# Mutations at the interface of an antibody Fv with ribosomal protein bL21

## The starting interface

The starting design was an antibody Fv that lay across several strands and an adjoining loop of the bacterial large ribosomal subunit protein bL21.

Target sequence: MYAVVETGGKQYRVQEGDSLVVERLDAPADGEVALERVLLVADGETCKVGTPVVDGARVVARVEKHLRGPKVTVFTYKAKKNQHRKLGHRQELTRLRIEKIEG

Starting design: VH: QVQLVQSGAEVKKPGASVKVSCKASGYTNDLQLDHWVRQAPGQGLEWMGYIIEMVDFIKYAQNFQDRVTMTRDTSISTAYMELSRLRSDDTAVYYCARMIINTGRREIRVYWGQGTTVTVSS VL: DIVMSQSPSSLSASVGDRVTITCKSSQSLYNKTSGKNVLAWYQQKPGKSPKLLIYWASSRASGVPDRFSGSGSGTDFTLTISSLQPEDFATYYCQQERNGFTFGQGTKLEIK

The two are predicted to dock like this:
């Protein structure tokens, strides 16, 4: 059984047992979260497609940990003062374990 | 952004088969449904089915399920629709269409091929 | 499959007129999770591929003039053109997107 979920502006094809990294979710580590923007549920013989989302579908996942992506250097330039500023940025992320596809 | 180019016109005899191709250019990570739709001369649009590449699923419209086969070759970004046991009333323009679903952007986009005329005559 | 019925099958109108086309489905097109009715309207001119006008019953597709509007819910839907322009003479189709993707039979809009 597959689902396609949308979170953080991205779409992911998932199965039960998958691990994936998404944009940071507001849930505690080891906590349960539901991904409710489910665009598709397929079980091999049938497929429910949402346009926009599959009615009544959800994907239950467990937060394994929150983490930060690699550091990305961002330059800013202030032309009047001819300054270069180096800013560090790391994307806030959450690693999930997909536990159940409901729908 | 997405462009669909279909194979050329076909003339067939009753009882034969026709296979229409649809080559896609442009790529997205978003869920897409690749539809086939036909239109007989002077008639309305008739949905034939879709392929969902992301989950390797095919749905056929009930009226076509015993005569239509939809396939794809991902290495050349091409989908195919084959209609068997052709009759004169299968004379139509056959379209492919790609529907792209993005709920985060709150939009649906649909791109159409140019159409392929199939004429079935004795 | 869900059956779609359009009314009227054809009509004649003049530039500047307000036009209303209706569409009925054999089953409700309402999606409780999204709050959307999964219905689209297409425009087609002779010899051309169809063009998406409206999706989710009332959302206007990119580049579609605001004189086109969609309304309705459940099983009853309406496409309205508030002031016809010369380029609006075409055939219009509704399409359900809840189960399969079936079209209405079309409404041909002709110049009077």
């Amino acid at each position: 059984m597959y689902a396609v979920v949308e979170t953080g502006g991205k779409q992911y094809r998932v199965q039960e047992g998958d691990s994936l990294v998404v944009e940071r979710l507001d849930a505690p580590a080891d906590g349960e979260v539901a991904l409710e923007r489910v665009l598709l549920v397929a079980d091999g013989e049938t497929c429910k497609v949402g346009t926009p989302v599959v009615d009544g579908a959800r994907v239950v996942a467990r937060v394994e940990k929150h983490l930060r992506g690699p550091k990305v250097t961002v330059f800013t330039y202030k032309a009047k003062k001819n300054q270069h500023r180096k800013l560090g940025h790391r994307q806030e992320l959450t690693r999930l374990r997909i536990e159940k596809i409901e729908g | 952004q997405v462009q669909l180019v279909q194979s050329g016109a076909e003339v067939k005899k009753p009882g034969a088969s026709v296979k229409v191709s649809c080559k896609a250019s442009g790529y997205t990570n978003d869920l897409q449904l690749d539809h086939w739709v036909r239109q007989a001369p002077g008639q309305g649009l008739e949905w034939m089915g879709y392929i969902i590449e992301m989950v390797d699923f095919i749905k056929y419209a009930q009226n076509f399920q015993d005569r239509v086969t939809m396939t794809r070759d991902t290495s050349i970004s091409t989908a195919y629709m084959e209609l068997s046991r052709l009759r004169s009333d299968d004379t139509a323009v056959y379209y492919c269409a790609r529907m792209i679903i993005n709920t985060g952007r709150r939009e649906i986009r649909v791109y159409w091929g140019q159409g392929t005329t199939v004429t079935v005559s004795s | 499959d869900i059956v779609m019925s359009q009314s009227p099958s054809s009509l004649s109108a003049s530039v500047g007129d307000r036009v209303t086309i209706t569409c009925k489905s054999s089953q409700s097109l309402y999606n409780k999770t999204s709050g959307k009715n999964v219905l689209a309207w297409y425009q087609q001119k002779p010899g051309k591929s169809p063009k998406l006008l409206i999706y989710w019953a009332s959302s206007r597709a990119s580049g579609v003039p605001d004189r086109f509007s969609g309304s309705g819910s459940g099983t009853d839907f309406t496409l309205t053109i508030s002031s016809l322009q010369p380029e609006d003479f075409a055939t219009y189709y509704c399409q359900q997107e809840r189960n399969g993707f079936t079209f209405g039979q079309g409404t041909k809009l002709e110049i009077k």

All structures were predicted, and each effect came from comparing computed interfaces rather than from measurement. Numbering runs sequentially along each chain. Binder residues are marked heavy or light, and unmarked residues belong to the target.

The CDR-H1 and CDR-H2 loops covered a largely hydrophobic strand surface that included target Y2, V4, L39, L40 and V49, while CDR-H3 reached E6 and R37. The light chain held the loop from T51 to G56, often through backbone hydrogen bonds.

## The T51–G56 loop and neighbouring strands

The first mutant combined heavy L33I, light T33S and light E97H. Heavy L33 had rested on V49, light T33 had touched V53 and hydrogen-bonded to D55 and G56, and the light E97 backbone had bonded to T51. Predicted binding improved, and all three mutations were kept. The contacts hardly changed, apart from the serine no longer touching V53, and did not explain the gain.

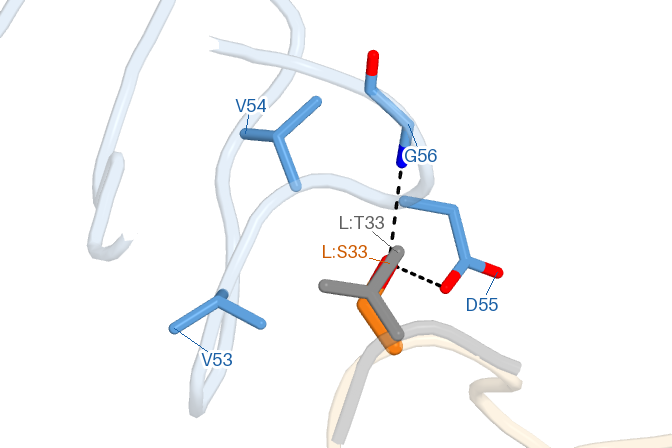
Light T33S, with the old side chain in gray, the new one in orange and target V53 to G56 in blue. Each close-up shows one of several predicted models, with close polar atoms joined by dashes; the description keeps to bonds found in a majority of the models.

Heavy Y50M, light N31K and light W56H came next. Heavy Y50 had grazed C47 and V49, while light N31 and light W56 had bonded to the backbones of V53 and T51, respectively. Once these mutations were made, the modelled interaction was severely undermined. The mutant could not be placed reliably, so disruption of the grip on the loop was only a possible cause.

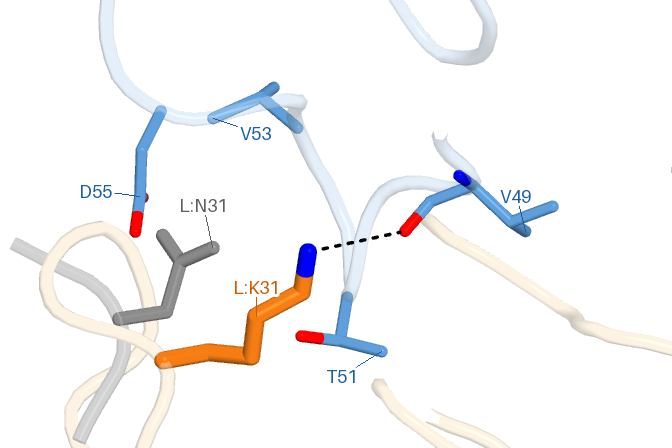
Light N31K with target T51, V53 and D55.

Heavy L31Y and heavy G104Y were joined by light V38L. Heavy L31 had lain against L39 and L40 with a backbone bond to Q11, heavy G104 had bonded to E6, and light V38 had skimmed T51 and P52. In the prediction this looked like an improvement, and it became the best design so far. Heavy Y31 retained the leucine contacts and hydrogen-bonded to the backbones of L39 and G50, while heavy Y104 covered E6, G8 and G9. Tyrosine plausibly suited these mixtures of nonpolar surface and exposed backbone, although the credit could not be divided.

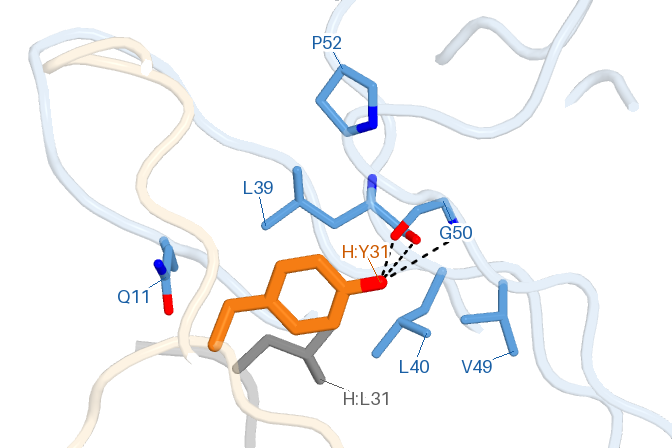
Heavy L31Y with target Q11, L39, L40 and G50.

Heavy Y50F, heavy V55Y and light S33K altered residues that had contacted V49, the Y2/L40 patch and D55/G56, respectively. Assessed against the target, the mutant showed a large loss in predicted affinity. Heavy Y55 reached V4, Q11 and R13, and light K33 formed a salt bridge with E36. These additions apparently failed to offset the loss of the serine's side-chain bonds and of heavy-chain packing around L40.

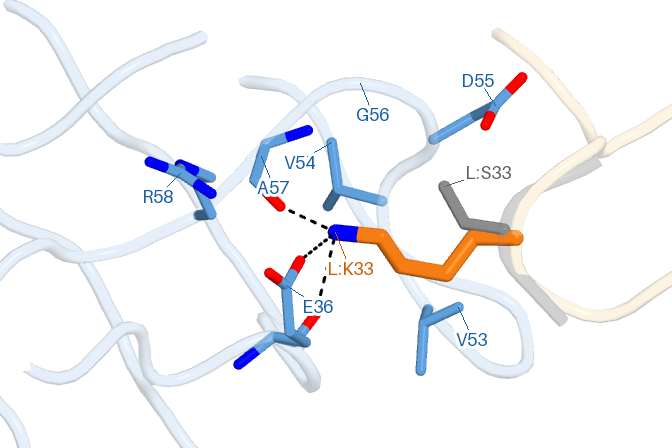
Light S33K with target E36, V53, D55 and A57.

## The strand surface around V4, L39 and L40

Heavy Y31L, heavy I101W and heavy T103R were made together. The tyrosine had engaged L39, L40 and G50, the isoleucine had covered T51 and P52, and the threonine had bonded to E6 and R37 beside L39 and P52. The combination was expected to lower affinity sharply. Heavy W101 spread onto L39 and G50, but heavy L31 lacked the tyrosine's bonds, and heavy R103 reached only the G9 backbone. Arginine was probably too long for the threonine's site.

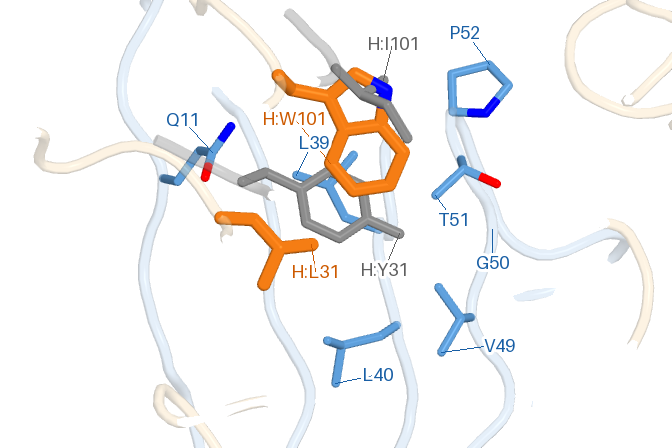
Heavy Y31L and heavy I101W with target L39, L40, G50, T51 and P52.

Heavy N29S, at a residue in marginal contact with Q11, accompanied the reversions heavy Y31L and heavy Y104G, which removed the rings from L39/G50 and E6/G8/G9. Predicted binding dropped. Backbone bonds to Q11 and R13 returned, but heavy G104 held no stable contact. The restored bonds seemed a poor exchange for the tyrosine contacts.

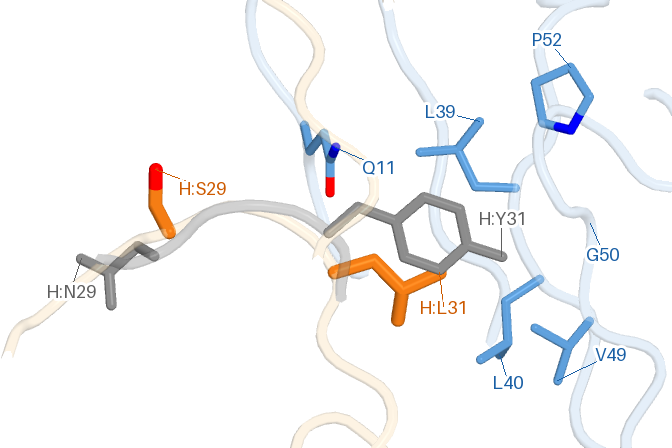
Heavy Y31L and heavy N29S with target Q11, L39, L40 and G50.

Another mutant carried heavy Y31N, heavy Y50F and heavy I52F. Alongside heavy Y31 at L39 and G50, heavy Y50 had met V49 and heavy I52 had bridged L40 and V49. The computed verdict was much weaker binding. Heavy F52 extended to V4 and L39, whereas heavy N31 only brushed Q11 and L39. Asparagine was likely too short to reproduce either the packing or the bonds of tyrosine.

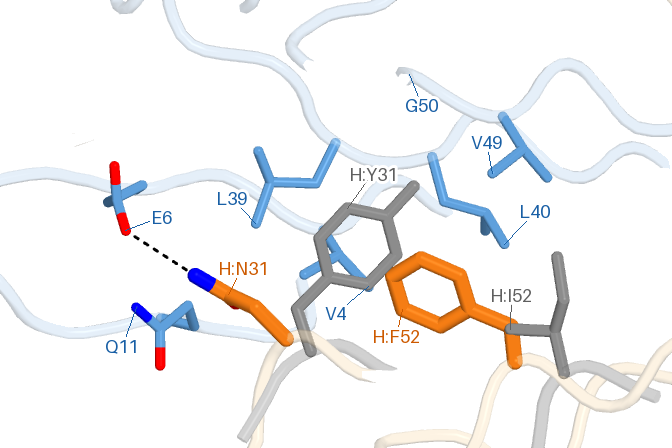
Heavy Y31N and heavy I52F with target V4, L39, L40 and V49.

Heavy M54L alone replaced a methionine that had nestled against V4 and L40. With this mutation in place, the predicted interaction weakened. The leucine touched only V4, and heavy I52 also lost L40. Both side chains are hydrophobic, so the difference probably lay in the reach and flexibility of unbranched methionine.

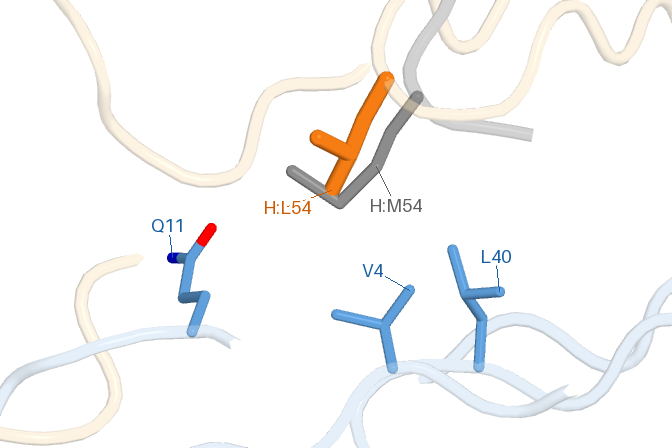
Heavy M54L with target V4, Q11 and L40.

## The CDR-H3 site and its surroundings

Heavy R105S was combined with light S33D and light L38V. The arginine had lacked a persistent target contact, the serine had bonded to D55 and G56, and the leucine had bordered T51 and P52. This mutant looked like a long step backward in predicted binding. No dependable pose emerged, though repulsion between light D33 and target D55 was a plausible contributor.

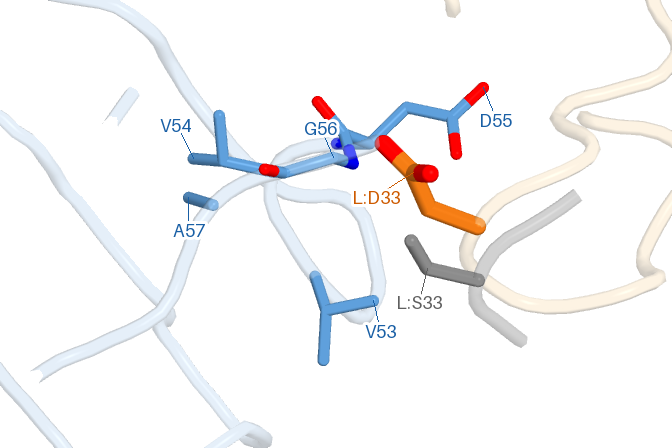
Light S33D, laid onto the earlier design's pose, with target V53, D55 and G56.

Heavy Y31L, heavy T103V and heavy Y104A changed the tyrosine at L39/G50, the threonine bonded to E6 and R37, and the tyrosine over G8/G9. The calculation gave a loss in affinity. Heavy V103 remained against L39 and P52, but heavy L31 packed only against L39 and heavy A104 scarcely reached the target. Losing the rings may have been responsible, and the valine's own effect could not be read here.

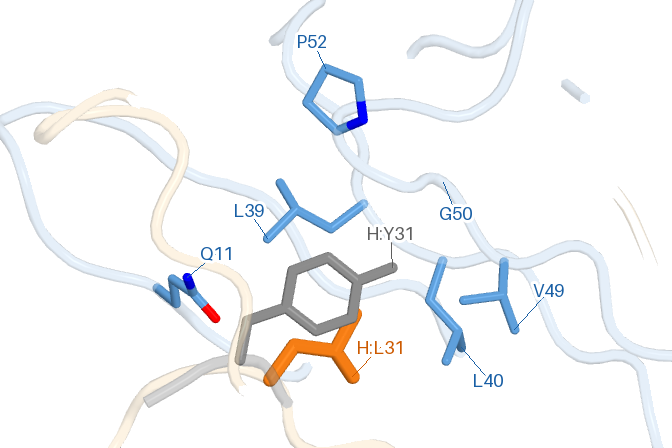
Heavy Y31L with target Q11, L39, L40 and G50.

Heavy I33L, heavy T103L and heavy Y104H followed. The isoleucine had loosely adjoined V49 to T51, the threonine had bonded to E6 and R37, and the tyrosine had spanned E6, G8 and G9. These mutations were expected to reduce affinity. Heavy L103 contacted E6, L39, P52 and V53 without hydrogen bonds, and heavy H104 retained only G9. Extra bulk at the former position or reduced coverage at the latter could have accounted for the result.

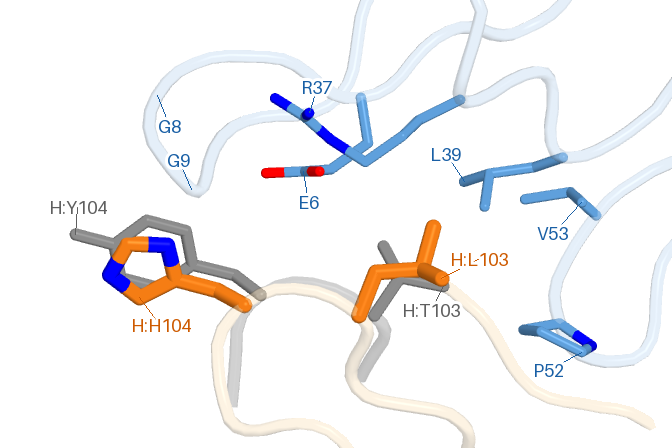
Heavy T103L and heavy Y104H with target E6, G8, G9, L39 and P52.

Heavy Y31L, heavy Y104G and light S33T restored starting residues where the tyrosines had met L39/G50 and E6/G8/G9 and the serine had met D55/G56. Modelled binding fell. Light T33 preserved the loop's hydrogen bonds, so the heavy chain was the likelier cause: the tyrosine-specific contacts vanished, and heavy T103 let go of R37 and P52.

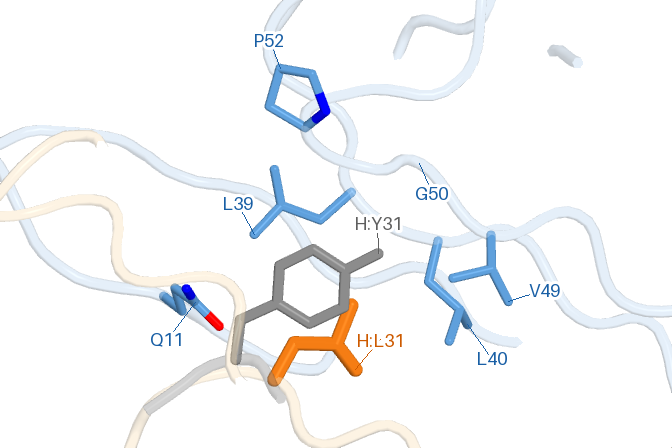
Heavy Y31L beside target L39, L40, V49 and G50.

Heavy T103V was then made by itself, replacing the threonine that had bonded to E6 and R37 and leaned on L39 and P52. The predicted verdict was improved binding, and this mutant became the best design so far. Valine gave up the hydrogen bonds and packed against R37, L39 and P52. Because it has nearly the shape of threonine, with a methyl in place of the hydroxyl, the site appeared to prefer compact nonpolar packing.

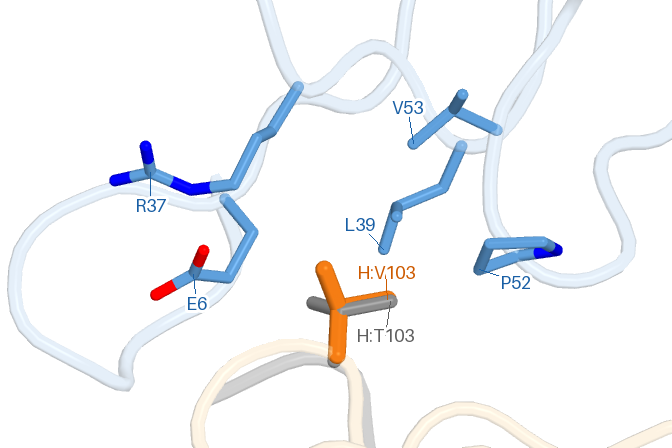
Heavy T103V with target E6, R37, L39 and P52.

## The G50–G56 segment and its flanks

Heavy Y104L, light Y30R and light N31G were introduced together. Heavy Y104 had covered E6, G8 and G9, light Y30 had grazed D55, and light N31 had bonded to the V53 backbone. After these changes, the computed interaction was greatly weakened. None of the new residues made more than glancing contact, heavy V103 left L39 and P52, and light S33 lost its side-chain bond to D55. The disturbance thus seemed to spread to neighbours in both chains.

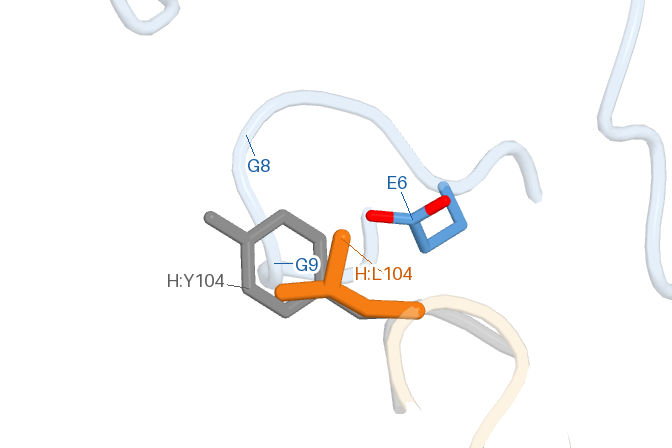
Heavy Y104L with target E6, G8 and G9.

Light L38D changed a single residue at the fringe of T51 and P52. In the model, it looked like a major setback. The aspartate remained just as peripheral, and light R98 even gained a salt bridge to D55, so the contacts did not explain the loss. Partly burying a charge, or removing nonpolar support from the binder's loops, may have been costly.

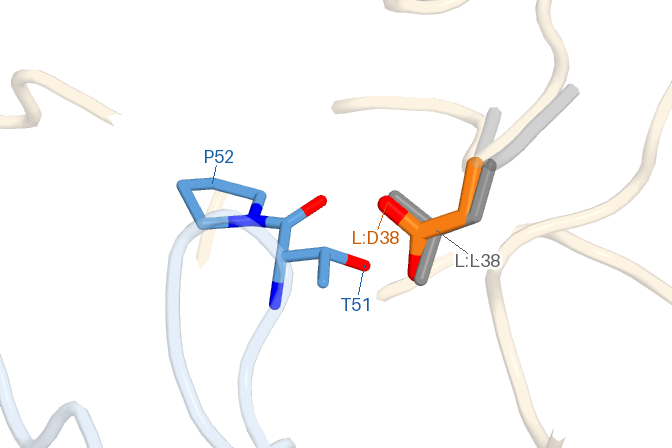
Light L38D with target T51 and P52.

Heavy V103L, light N31R and light H97S replaced the valine against R37, L39 and P52, the asparagine bonded to V53, and a histidine that by now both touched and hydrogen-bonded to T51. The mutant registered a large loss in computed affinity. Its placement was too uncertain to interpret, leaving crowding and lost loop bonds as conjectures.

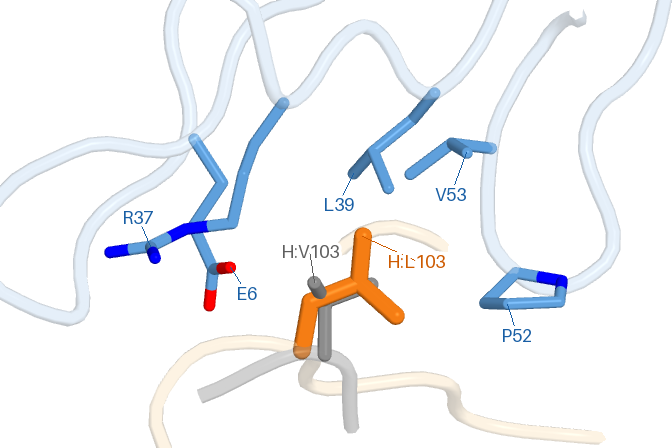
Heavy V103L with target R37, L39 and P52.

Light Y30L, light S33A and light F101P affected, respectively, a faint contact with D55, hydrogen bonds to D55 and G56, and packing against T51. Together they were expected to lower affinity. Light A33 kept the backbone bond to D55 but had no hydroxyl for the others, and light P101 made no lasting contact. Either deficit could have contributed.

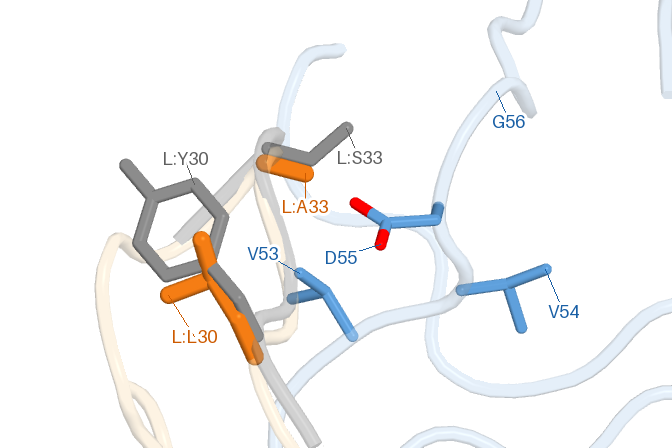
Light S33A and light Y30L with target V53, D55 and G56.

Heavy Y31L on its own removed the tyrosine that had lain on L39, L40 and G50 and bonded to the backbone there. Predicted binding dropped steeply. Leucine retained only L39, while heavy I101, heavy V103 and heavy Y104 lost P52, R37 and G8, respectively. This isolated the tyrosine's importance and suggested that it also helped to seat CDR-H3.

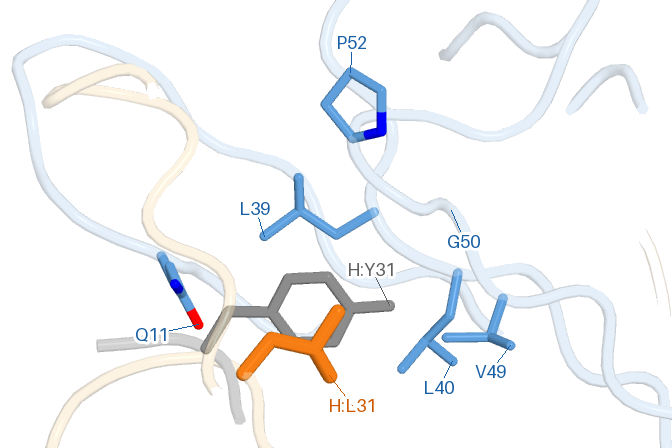
Heavy Y31L with target L39, L40, G50 and P52.

## The whole interface

The best design overall was the one produced by the single heavy T103V mutation. It also carried heavy L31Y, heavy L33I, heavy G104Y, light T33S, light V38L and light E97H. Its interface was modelled with confidence, and its predicted binding was far better than that of the starting design.

Final design: VH: QVQLVQSGAEVKKPGASVKVSCKASGYTNDYQIDHWVRQAPGQGLEWMGYIIEMVDFIKYAQNFQDRVTMTRDTSISTAYMELSRLRSDDTAVYYCARMIINVYRREIRVYWGQGTTVTVSS VL: DIVMSQSPSSLSASVGDRVTITCKSSQSLYNKSSGKNLLAWYQQKPGKSPKLLIYWASSRASGVPDRFSGSGSGTDFTLTISSLQPEDFATYYCQQHRNGFTFGQGTKLEIK

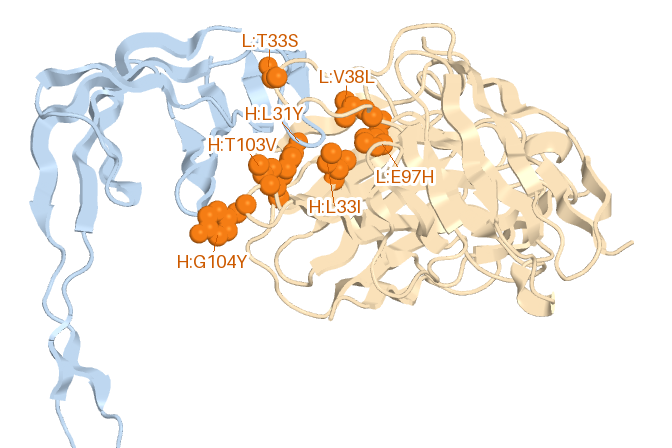
The final complex, with the target in pale blue, the binder in pale orange and side chains that differ from the start as orange spheres.

On the target's strands, the predictions favored closely fitted hydrophobic packing supported by backbone hydrogen bonds. Single mutants gave the firmest evidence: tyrosine at heavy 31 to engage L39, L40 and G50, flexible methionine at heavy 54 against V4, and compact, nonpolar valine at heavy 103 among R37, L39 and P52. Tyrosine at heavy 104 covered E6, G8 and G9 most fully, although its contribution was never isolated.

Along the T51–G56 loop, the predictions strongly favored leucine over aspartate at light 38. The preferred designs also held the loop with a small hydroxyl side chain at light 33, asparagine at light 31, and the rings of light W56, light H97 and light F101, all tested only in combinations. The predictions argued against shrinking heavy Y31 and, less directly, against enlarging heavy V103 or placing charges at light 31 and light 33. Added salt bridges and broader contacts were no guarantee of better predicted binding to this target.